Substitutions in a minibinder against a Glomeraceae BTB domain-containing protein

The binder covered a mostly helical surface of the target, a BTB domain-containing protein from Glomeraceae, possibly represented here by a single domain. This surface combined a hydrophobic stretch near the C-terminus, edged by charged side chains, with a more polar patch in mid-sequence. All structures, and every judgement that binding rose, fell or held steady, came from computation rather than experiment.

Target sequence: MSAKFYEEIINNYKKLYETKEGYDVKIYAGEKPNIKEFHVHSFILKTQSEFYKKAFIAKDGIEKKDGHFILNSSHSPKVLEILLRMKFLL

Starting binder, 88 residues: SLNRFYIMVENSKSGADVKAASDFYKKLFPRIKAFLRIVALQDPDAEDAVKELNTLFDDLSDSMEELAKHPNSKDKKAEVMKDYDKVN

Predicted structure:
Amino acid sequence: MSAKFYEEIINNYKKLYETKEGYDVKIYAGEKPNIKEFHVHSFILKTQSEFYKKAFIAKDGIEKKDGHFILNSSHSPKVLEILLRMKFLL
Amino acid sequence: SLNRFYIMVENSKSGADVKAASDFYKKLFPRIKAFLRIVALQDPDAEDAVKELNTLFDDLSDSMEELAKHPNSKDKKAEVMKDYDKVN
């Protein structure tokens, strides 16, 4: 297989990573009436955060509704937004 | 990254392990601060969130320094883990 074929595969995964298409996790942050829903991939959370990885493997697991994992964050929406950006960019 | 820092602290078994984690955070910390500064400049609505995060990362820096001073302290290691959990 050529190096160009491997580069194409890596770039396609990077696009899926960045666009968040096909997300399977919803994270709710904040309090009424200012609750915000965030969309992320479980694979990315597990690989980039030991905190989320432990949540996914816990005995009771994470609630799943209509094909999506449901998480609640104690952070404000803006704090969670910044932390998620940090996980993808730093 | 922060996740690598966490793994380094969690798995630390010696003073050398703790020093490696401390050195890693010292390199990561200014990148975090620079990122937060850019966020605040680009988004006026993020000012309070950036202030909160700066405090949390400063606390993590302080607890990591204390662990480096006392590498065998289980209590100081737990404090680092507690401070890390606040920025997950």
């Amino acid at each position: 297989m050529s190096a160009k074929f491997y580069e194409e595969i890596i770039n396609n995964y990077k696009k899926l990573y960045e666009t968040k298409e096909g997300y399977d996790v919803k994270i709710y942050a904040g309090e009424k009436p200012n609750i915000k829903e965030f969309h992320v991939h479980s694979f990315i959370l597990k690989t980039q955060s030991e905190f989320y990885k432990k949540a996914f493997i816990a005995k009771d697991g994470i609630e799943k509704k209509d094909g999506h994992f449901i998480l609640n964050s104690s952070h404000s929406p803006k704090v969670l937004e910044i932390l998620l950006r940090m996980k993808f960019l730093l | 990254s922060l996740n690598r820092f966490y793994i380094m602290v969690e798995n630390s078994k010696s003073g050398a392990d703790v020093k490696a984690a401390s050195d890693f955070y010292k390199k990561l910390f200014p990148r975090i601060k620079a990122f937060l500064r850019i966020v605040a400049l680009q988004d006026p609505d993020a000012e309070d969130a950036v202030k909160e995060l700066n405090t949390l990362f400063d606390d993590l820096s302080d607890s990591m320094e204390e662990l480096a001073k006392h590498p065998n302290s289980k209590d100081k290691k737990a404090e680092v883990m507690k401070d890390y959990d606040k920025v997950n």

Each round was built on and compared with the template, the best design up to that point. Throughout, substituted residues belong to the binder and their contact partners to the target.

Round 1. Glu10 to Arg, Ala46 to His and Leu53 to Phe altered residues that had, respectively, formed a salt bridge with target Lys54, touched Lys78, and rested against Val79, Ile82 and Leu83. Predicted affinity decreased sharply. Arg10 paired with Glu50 but lay near the like-charged Lys54, His46 hydrogen-bonded to Glu81, and Phe53 additionally reached Met86. The bulkier side chains may have shifted the binder, since its Tyr6 lost a hydrogen bond and its Asp43 a salt bridge.

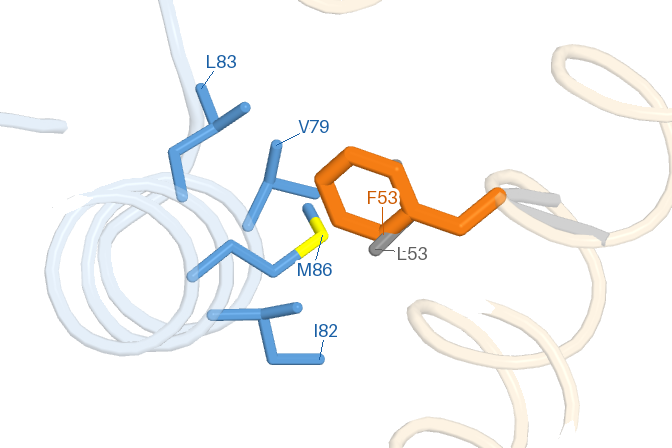
Leu53 to Phe near target Val79, Ile82, Leu83 and Met86, with the old binder laid onto the new pose (old side chain gray, new orange, target residues blue). Each close-up shows one of several predicted models, with close polar atoms joined by dashes; the text follows the consensus of the predictions, so the two can differ.

Round 2. Asn3 to Thr was combined with Glu10 to Tyr and Val50 to Leu. Asn3 had touched target Gln48 and Ser49 and bonded to the Glu50 backbone, Glu10 had paired with Lys54, and Val50 had grazed Ile82. The set was predicted to weaken binding. Leu50 settled against Ile82, but Thr3 held only the Gln48 backbone and Tyr10 had no stable partner, suggesting a looser grip by the first helix.

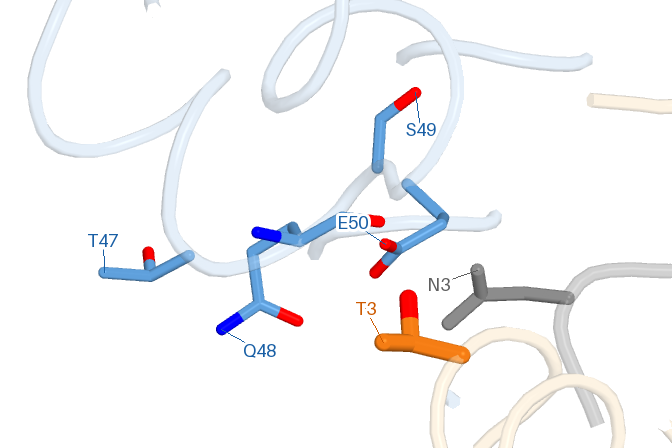
Asn3 to Thr beside target Gln48, Ser49 and Glu50.

Round 3. Tyr6 to Glu replaced a ring that lay against target Glu50 and hydrogen-bonded to Lys54. Ala46 to Asp, by Lys78, and Val50 to Trp, near Ile82, accompanied it. This variant was predicted to bind worse. Glu6 formed a salt bridge with Lys54 but brought negative charge next to Glu50, a possible cost. Asp46 still touched Lys78, and Trp50 made no lasting contact.

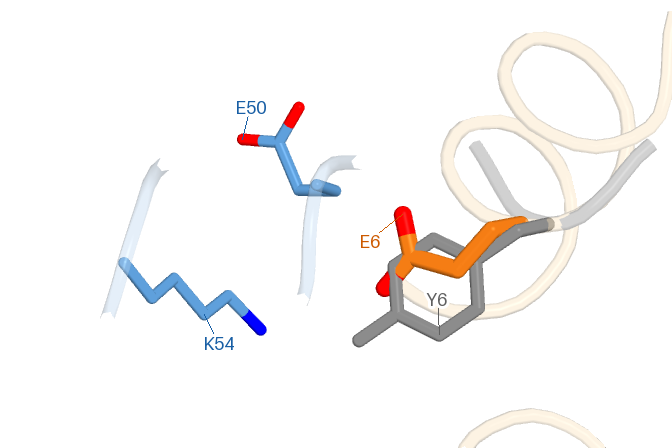
Tyr6 to Glu with target Glu50 and Lys54.

Round 4. The substitutions were Glu10 to Asp, Lys86 to Ala and Asn88 to Gln. Glu10 had sat between target Glu50 and Lys54, Lys86 had brushed His75, and Asn88 had touched Phe51 and made a backbone bond to His75. Predicted affinity increased, and all three entered the template. Gln88 retained Phe51, hydrogen-bonded to Ser49 and made backbone bonds to Tyr52 and Lys87, while Ala86 took over the His75 bond. Binder Tyr84 and Asp85 also engaged Glu50 and Phe51, respectively. A better-anchored C-terminus probably outweighed the absence of a salt bridge from Asp10.

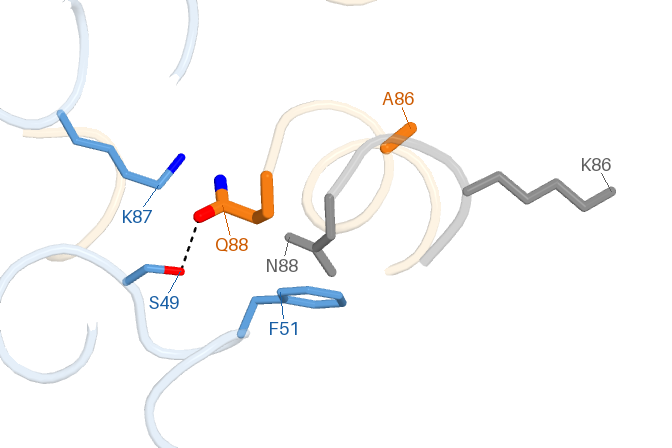
Asn88 to Gln and Lys86 to Ala, with target Ser49, Phe51 and Lys87.

Round 5. Tyr84 to Leu, Val87 to Leu and Gln88 to Asn changed a hydrogen-bond donor to the target Glu50 backbone, a marginal neighbour of Leu83 and Lys87, and the terminal residue by Ser49. Predicted binding was essentially unchanged, and the template was retained. Leu84 lost hold of the target, but Leu87 nestled against Leu83 and Asn88 kept bonds to Ser49, Tyr52 and Lys87. Gains and losses may have cancelled.

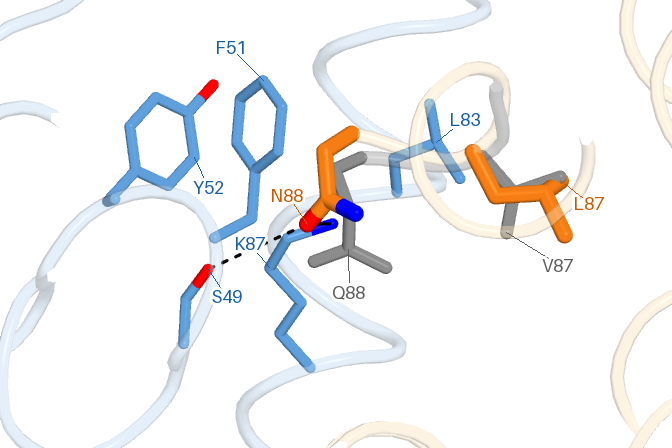
Gln88 to Asn and Val87 to Leu among target Ser49, Phe51, Tyr52, Leu83 and Lys87.

Round 6. Arg31, which skimmed target Leu90, became Ile; Asp43, which paired with Lys78, became Tyr; and Gln88, bonded to Ser49, Tyr52 and Lys87, became Arg. A large predicted loss followed. Ile31 stayed marginal, Tyr43 found no partner, and Arg88 kept only Phe51 and Tyr52. Binder Ile32 and Leu36 also left Met86, so disruption at the polar edges may have spread to the hydrophobic centre.

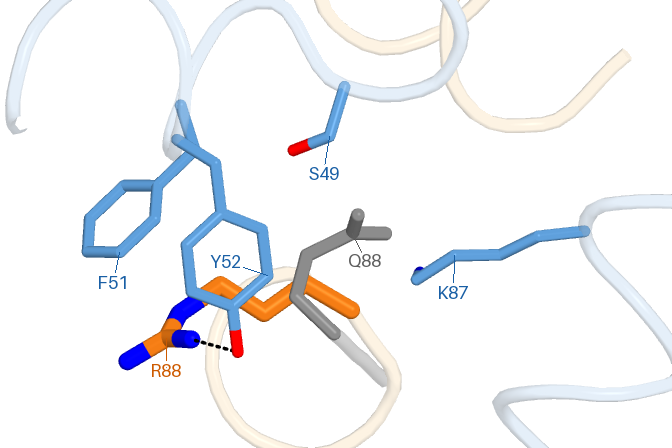
Gln88 to Arg near target Ser49, Phe51, Tyr52 and Lys87.

Round 7. Ile7 to Leu and Ala46 to Lys affected contacts with target Glu50 and Lys78, respectively, while Tyr25 to Phe involved no steady contact. The combination was predicted to strengthen binding and became the template. Leu7 stayed on Glu50 and Phe25 remained unengaged. Lys46 lay against Ile82, plausibly using the hydrocarbon part of its side chain. Binder Asp45 gained a backbone bond to Lys78 as Asp43 lost its salt bridge there, showing that this pair was dispensable.

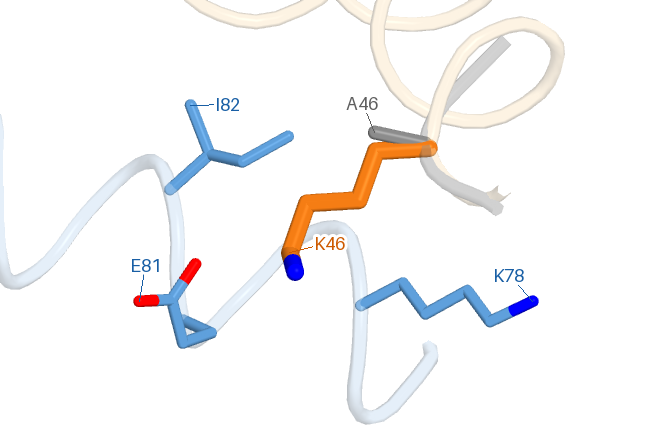
Ala46 to Lys with target Lys78, Glu81 and Ile82.

Round 8. Tyr6 to Asn, Phe35 to Gln and Asp45 to Glu were tested together. Tyr6 had contacted target Glu50 and Lys54, Phe35 had covered Arg85, Met86, Leu89 and Leu90, and Asp45 had made a backbone bond to Lys78. They were predicted to impair binding. Glu45 preserved its bond, but Asn6 scarcely reached Glu50 and Gln35 retained only Leu90. The smaller, polar amides probably could not cover what the rings had.

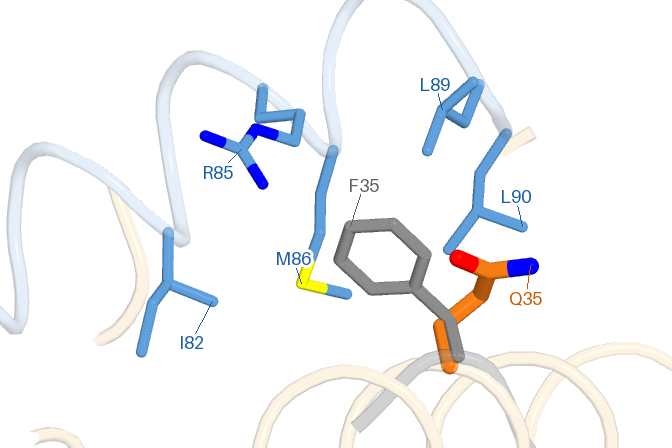
Phe35 to Gln against target Arg85, Met86, Leu89 and Leu90.

Round 9. Tyr6 to Asp, Lys46 to Tyr and Val87 to Ile changed residues lying, respectively, against target Glu50 and Lys54, against Ile82, and loosely near His75, Leu83 and Lys87. Predicted affinity fell. Tyr46 spread over Lys78, Glu81 and Ile82 and bonded to Glu81, while Ile87 remained peripheral. Asp6 lacked the Lys54 bond, and the binder's C-terminal end lost contacts with Ser49, Glu50 and Phe51, which may have outweighed those additions.

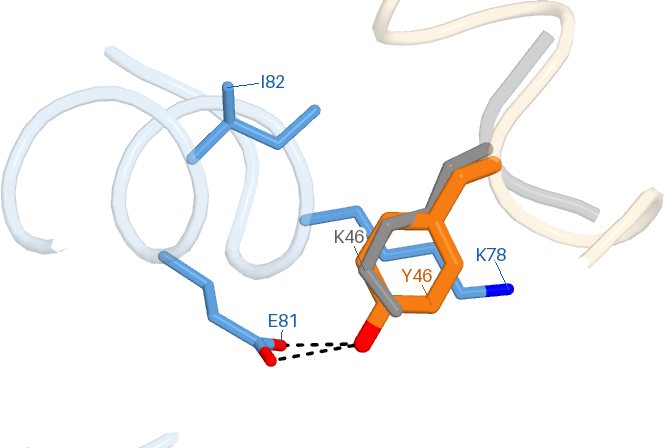
Lys46 to Tyr beside target Lys78, Glu81 and Ile82.

Round 10. Tyr6 to Glu, at target Glu50 and Lys54, was paired with Glu52 to Gln and Val87 to Pro, at residues that only grazed Val79 and the Leu83 region, respectively. The design was predicted to bind much worse. Gln52 moved onto Val79, but Glu6 touched Glu50 without pairing with Lys54. Proline, which lacks a backbone NH, may have distorted the end of the fourth helix, where binder Tyr84 lost its Glu50 bond.

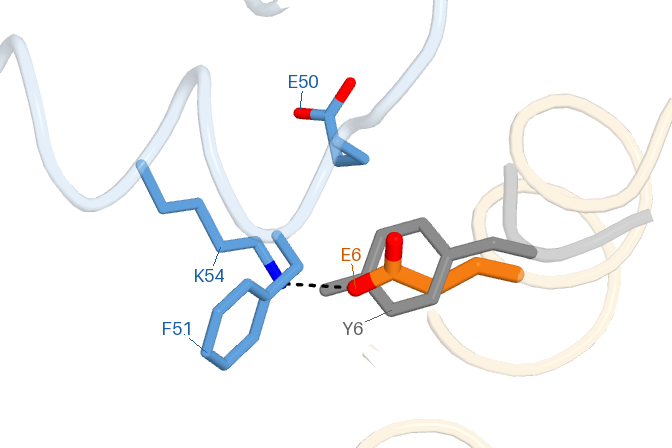
Tyr6 to Glu near target Glu50, Phe51 and Lys54.

Round 11. Tyr84 to Phe, Asp85 to Arg and Gln88 to Ile replaced residues that engaged, respectively, the target Glu50 backbone, Phe51, and a pocket including Ser49 and Lys87. The predicted loss was large. Phe84 and Arg85 had no stable contacts. Ile88 lay against Phe51 and Tyr52 and made a backbone bond to His75, but gave up the glutamine's bonds. Hydrophobic contact apparently did not replace this polar network.

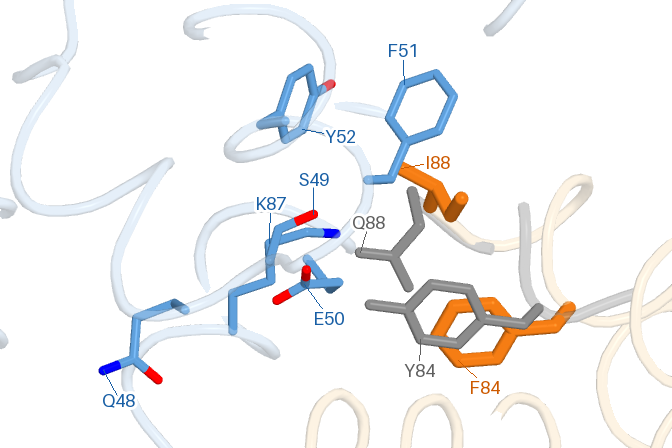
Gln88 to Ile and Tyr84 to Phe, with target Ser49, Glu50, Phe51, Tyr52 and Lys87.

Round 12. Leu56, lightly touching target His75, became Ile; Tyr84, bonded to the Glu50 backbone, became His; and Gln88, bonded to Ser49, Tyr52 and Lys87, became Met. These were predicted to weaken binding greatly. Ile56 and His84 had no steady partners, and Met88 kept only Phe51. Because replacing Tyr84 had been tolerated in round 5, the missing amide at position 88 was a likely contributor, though it was not tested alone.

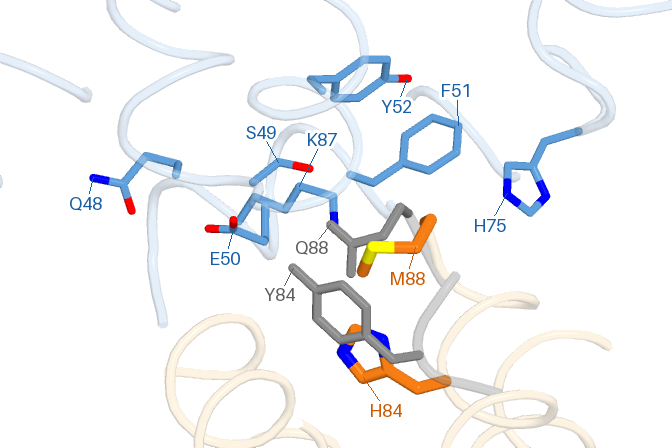
Gln88 to Met and Tyr84 to His, with target Ser49, Glu50, Phe51, Tyr52 and Lys87.

Round 13. Lys46 to Arg, Leu56 to Phe and Asp85 to Thr involved residues next to target Ile82, His75 and Phe51, respectively. Predicted affinity decreased. Arg46 formed a salt bridge with Glu81 but approached the like-charged Lys78, Phe56 leaned on His75, and Thr85 kept Phe51. Binder Phe57 left Leu83 and Asn3 lost a bond to the Thr47 backbone, yet the contacts gave no clear explanation.

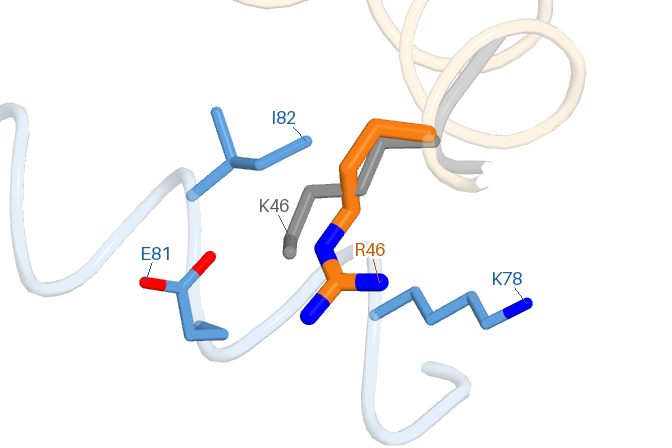
Lys46 to Arg with target Lys78, Glu81 and Ile82.

Round 14. Asn3 to Ser, Leu7 to Met and Arg31 to Leu were introduced. Asn3 had bonded to the backbone of target Thr47 and Glu50, Leu7 had touched Glu50, and Arg31 had skimmed Leu90. The result was a predicted gain, and all three were carried forward. Ser3 hydrogen-bonded to Glu50, Met7 stayed against it, and Leu31 met Leu90 and made a backbone bond to target Tyr6. Binder Ala34 and Phe35 reached target Tyr6 and Ile10, respectively, so wider hydrophobic coverage by the second helix may have helped.

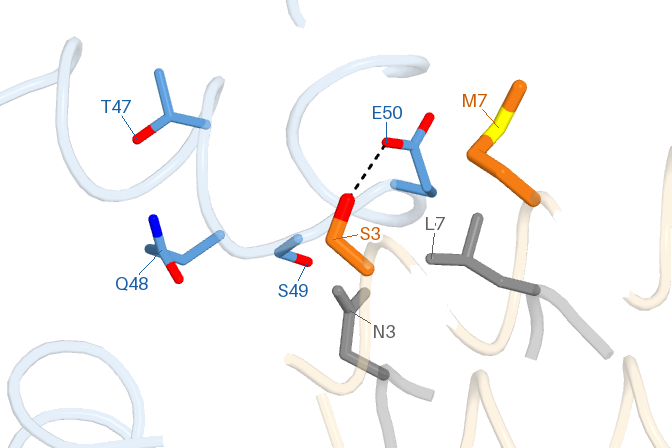
Asn3 to Ser and Leu7 to Met beside target Thr47, Gln48, Ser49 and Glu50.

Round 15. Leu28 to Asn changed a residue at the fringe of target Leu90. Phe35 to Val and Leu53 to Phe changed residues seated, respectively, on Ile10, Arg85, Met86 and Leu89 and on Val79, Ile82 and Leu83. The set was predicted to impair binding severely. No reliable complex was obtained, so new contacts could not be assigned. Shrinking one central side chain while enlarging another may have spoiled the fit.

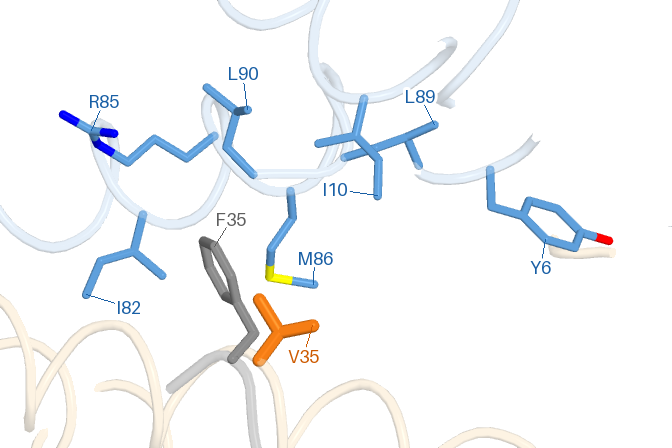
Phe35 to Val, with target Ile10, Arg85, Met86 and Leu89.

Round 16. Ser3 to Gln, Ile38 to Phe and Leu56 to Gln replaced residues that had, respectively, contacted target Gln48 and Glu50, rested on target Tyr6, Glu7 and Ile10, and brushed His75. Predicted affinity dropped steeply. Gln3 and Gln56 kept the old contacts, but Phe38 only grazed Arg85, and binder Leu31 and Ala34 lost target Tyr6. The ring was probably too bulky to fit against the target's N-terminal helix.

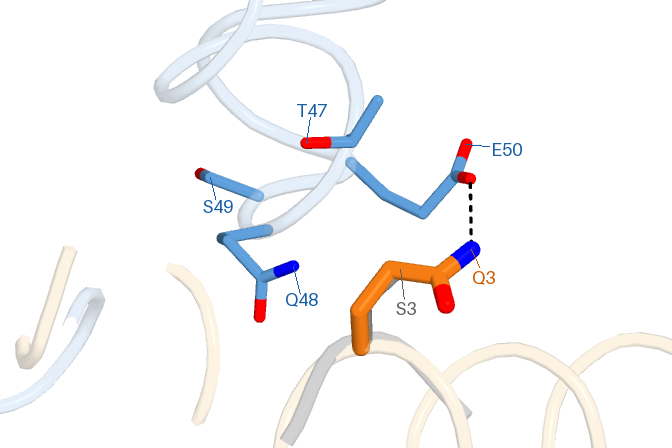
Ser3 to Gln near target Gln48, Ser49 and Glu50.

The best design came from round 14 and was predicted to bind far better than the starting binder, with a confidently modelled interface. It carried Ser3, Met7, Asp10, Phe25, Leu31, Lys46, Ala86 and Gln88.

Final sequence: SLSRFYMMVDNSKSGADVKAASDFFKKLFPLIKAFLRIVALQDPDKEDAVKELNTLFDDLSDSMEELAKHPNSKDKKAEVMKDYDAVQ

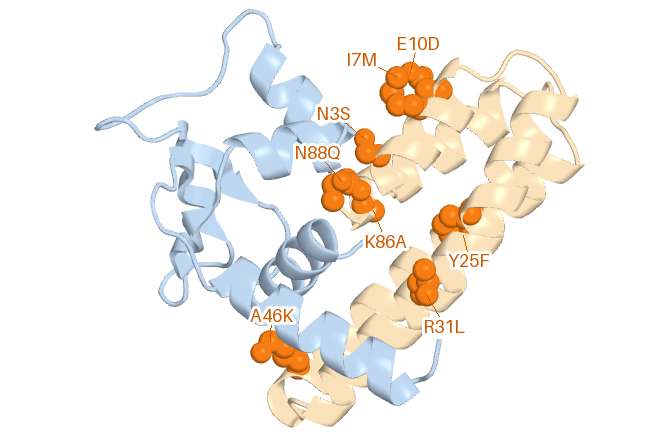
The whole final complex, with the target pale blue, the binder pale orange and side chains that differ from the start as orange spheres.

Because substitutions came in groups, the preferences at individual positions remained inferences. The predictions favored a closely fitted hydrophobic centre: binder Phe35 over target Met86 and Leu89, Leu53 on Val79, Ile82 and Leu83, and Ile32, Leu36, Val39 and Phe57 around them. Binder Leu31 and Ile38 extended this to the target's N-terminal helix. At the edges, they favored binder Tyr6 across target Glu50 and Lys54, a small polar Ser3 by Gln48 and Glu50, and Lys46, which lay on Ile82 and paired with Glu81 in the final model. Binder position 88 was best served by an amide able to bond to target Ser49 and Lys87.

On the binder, the predictions disfavored acidic or small replacements for Tyr6, loss of the Phe35 ring, phenylalanine at 38 or 53, proline at 87, and hydrophobic or basic residues at 88. An added salt bridge or extra contact did not by itself ensure a predicted gain.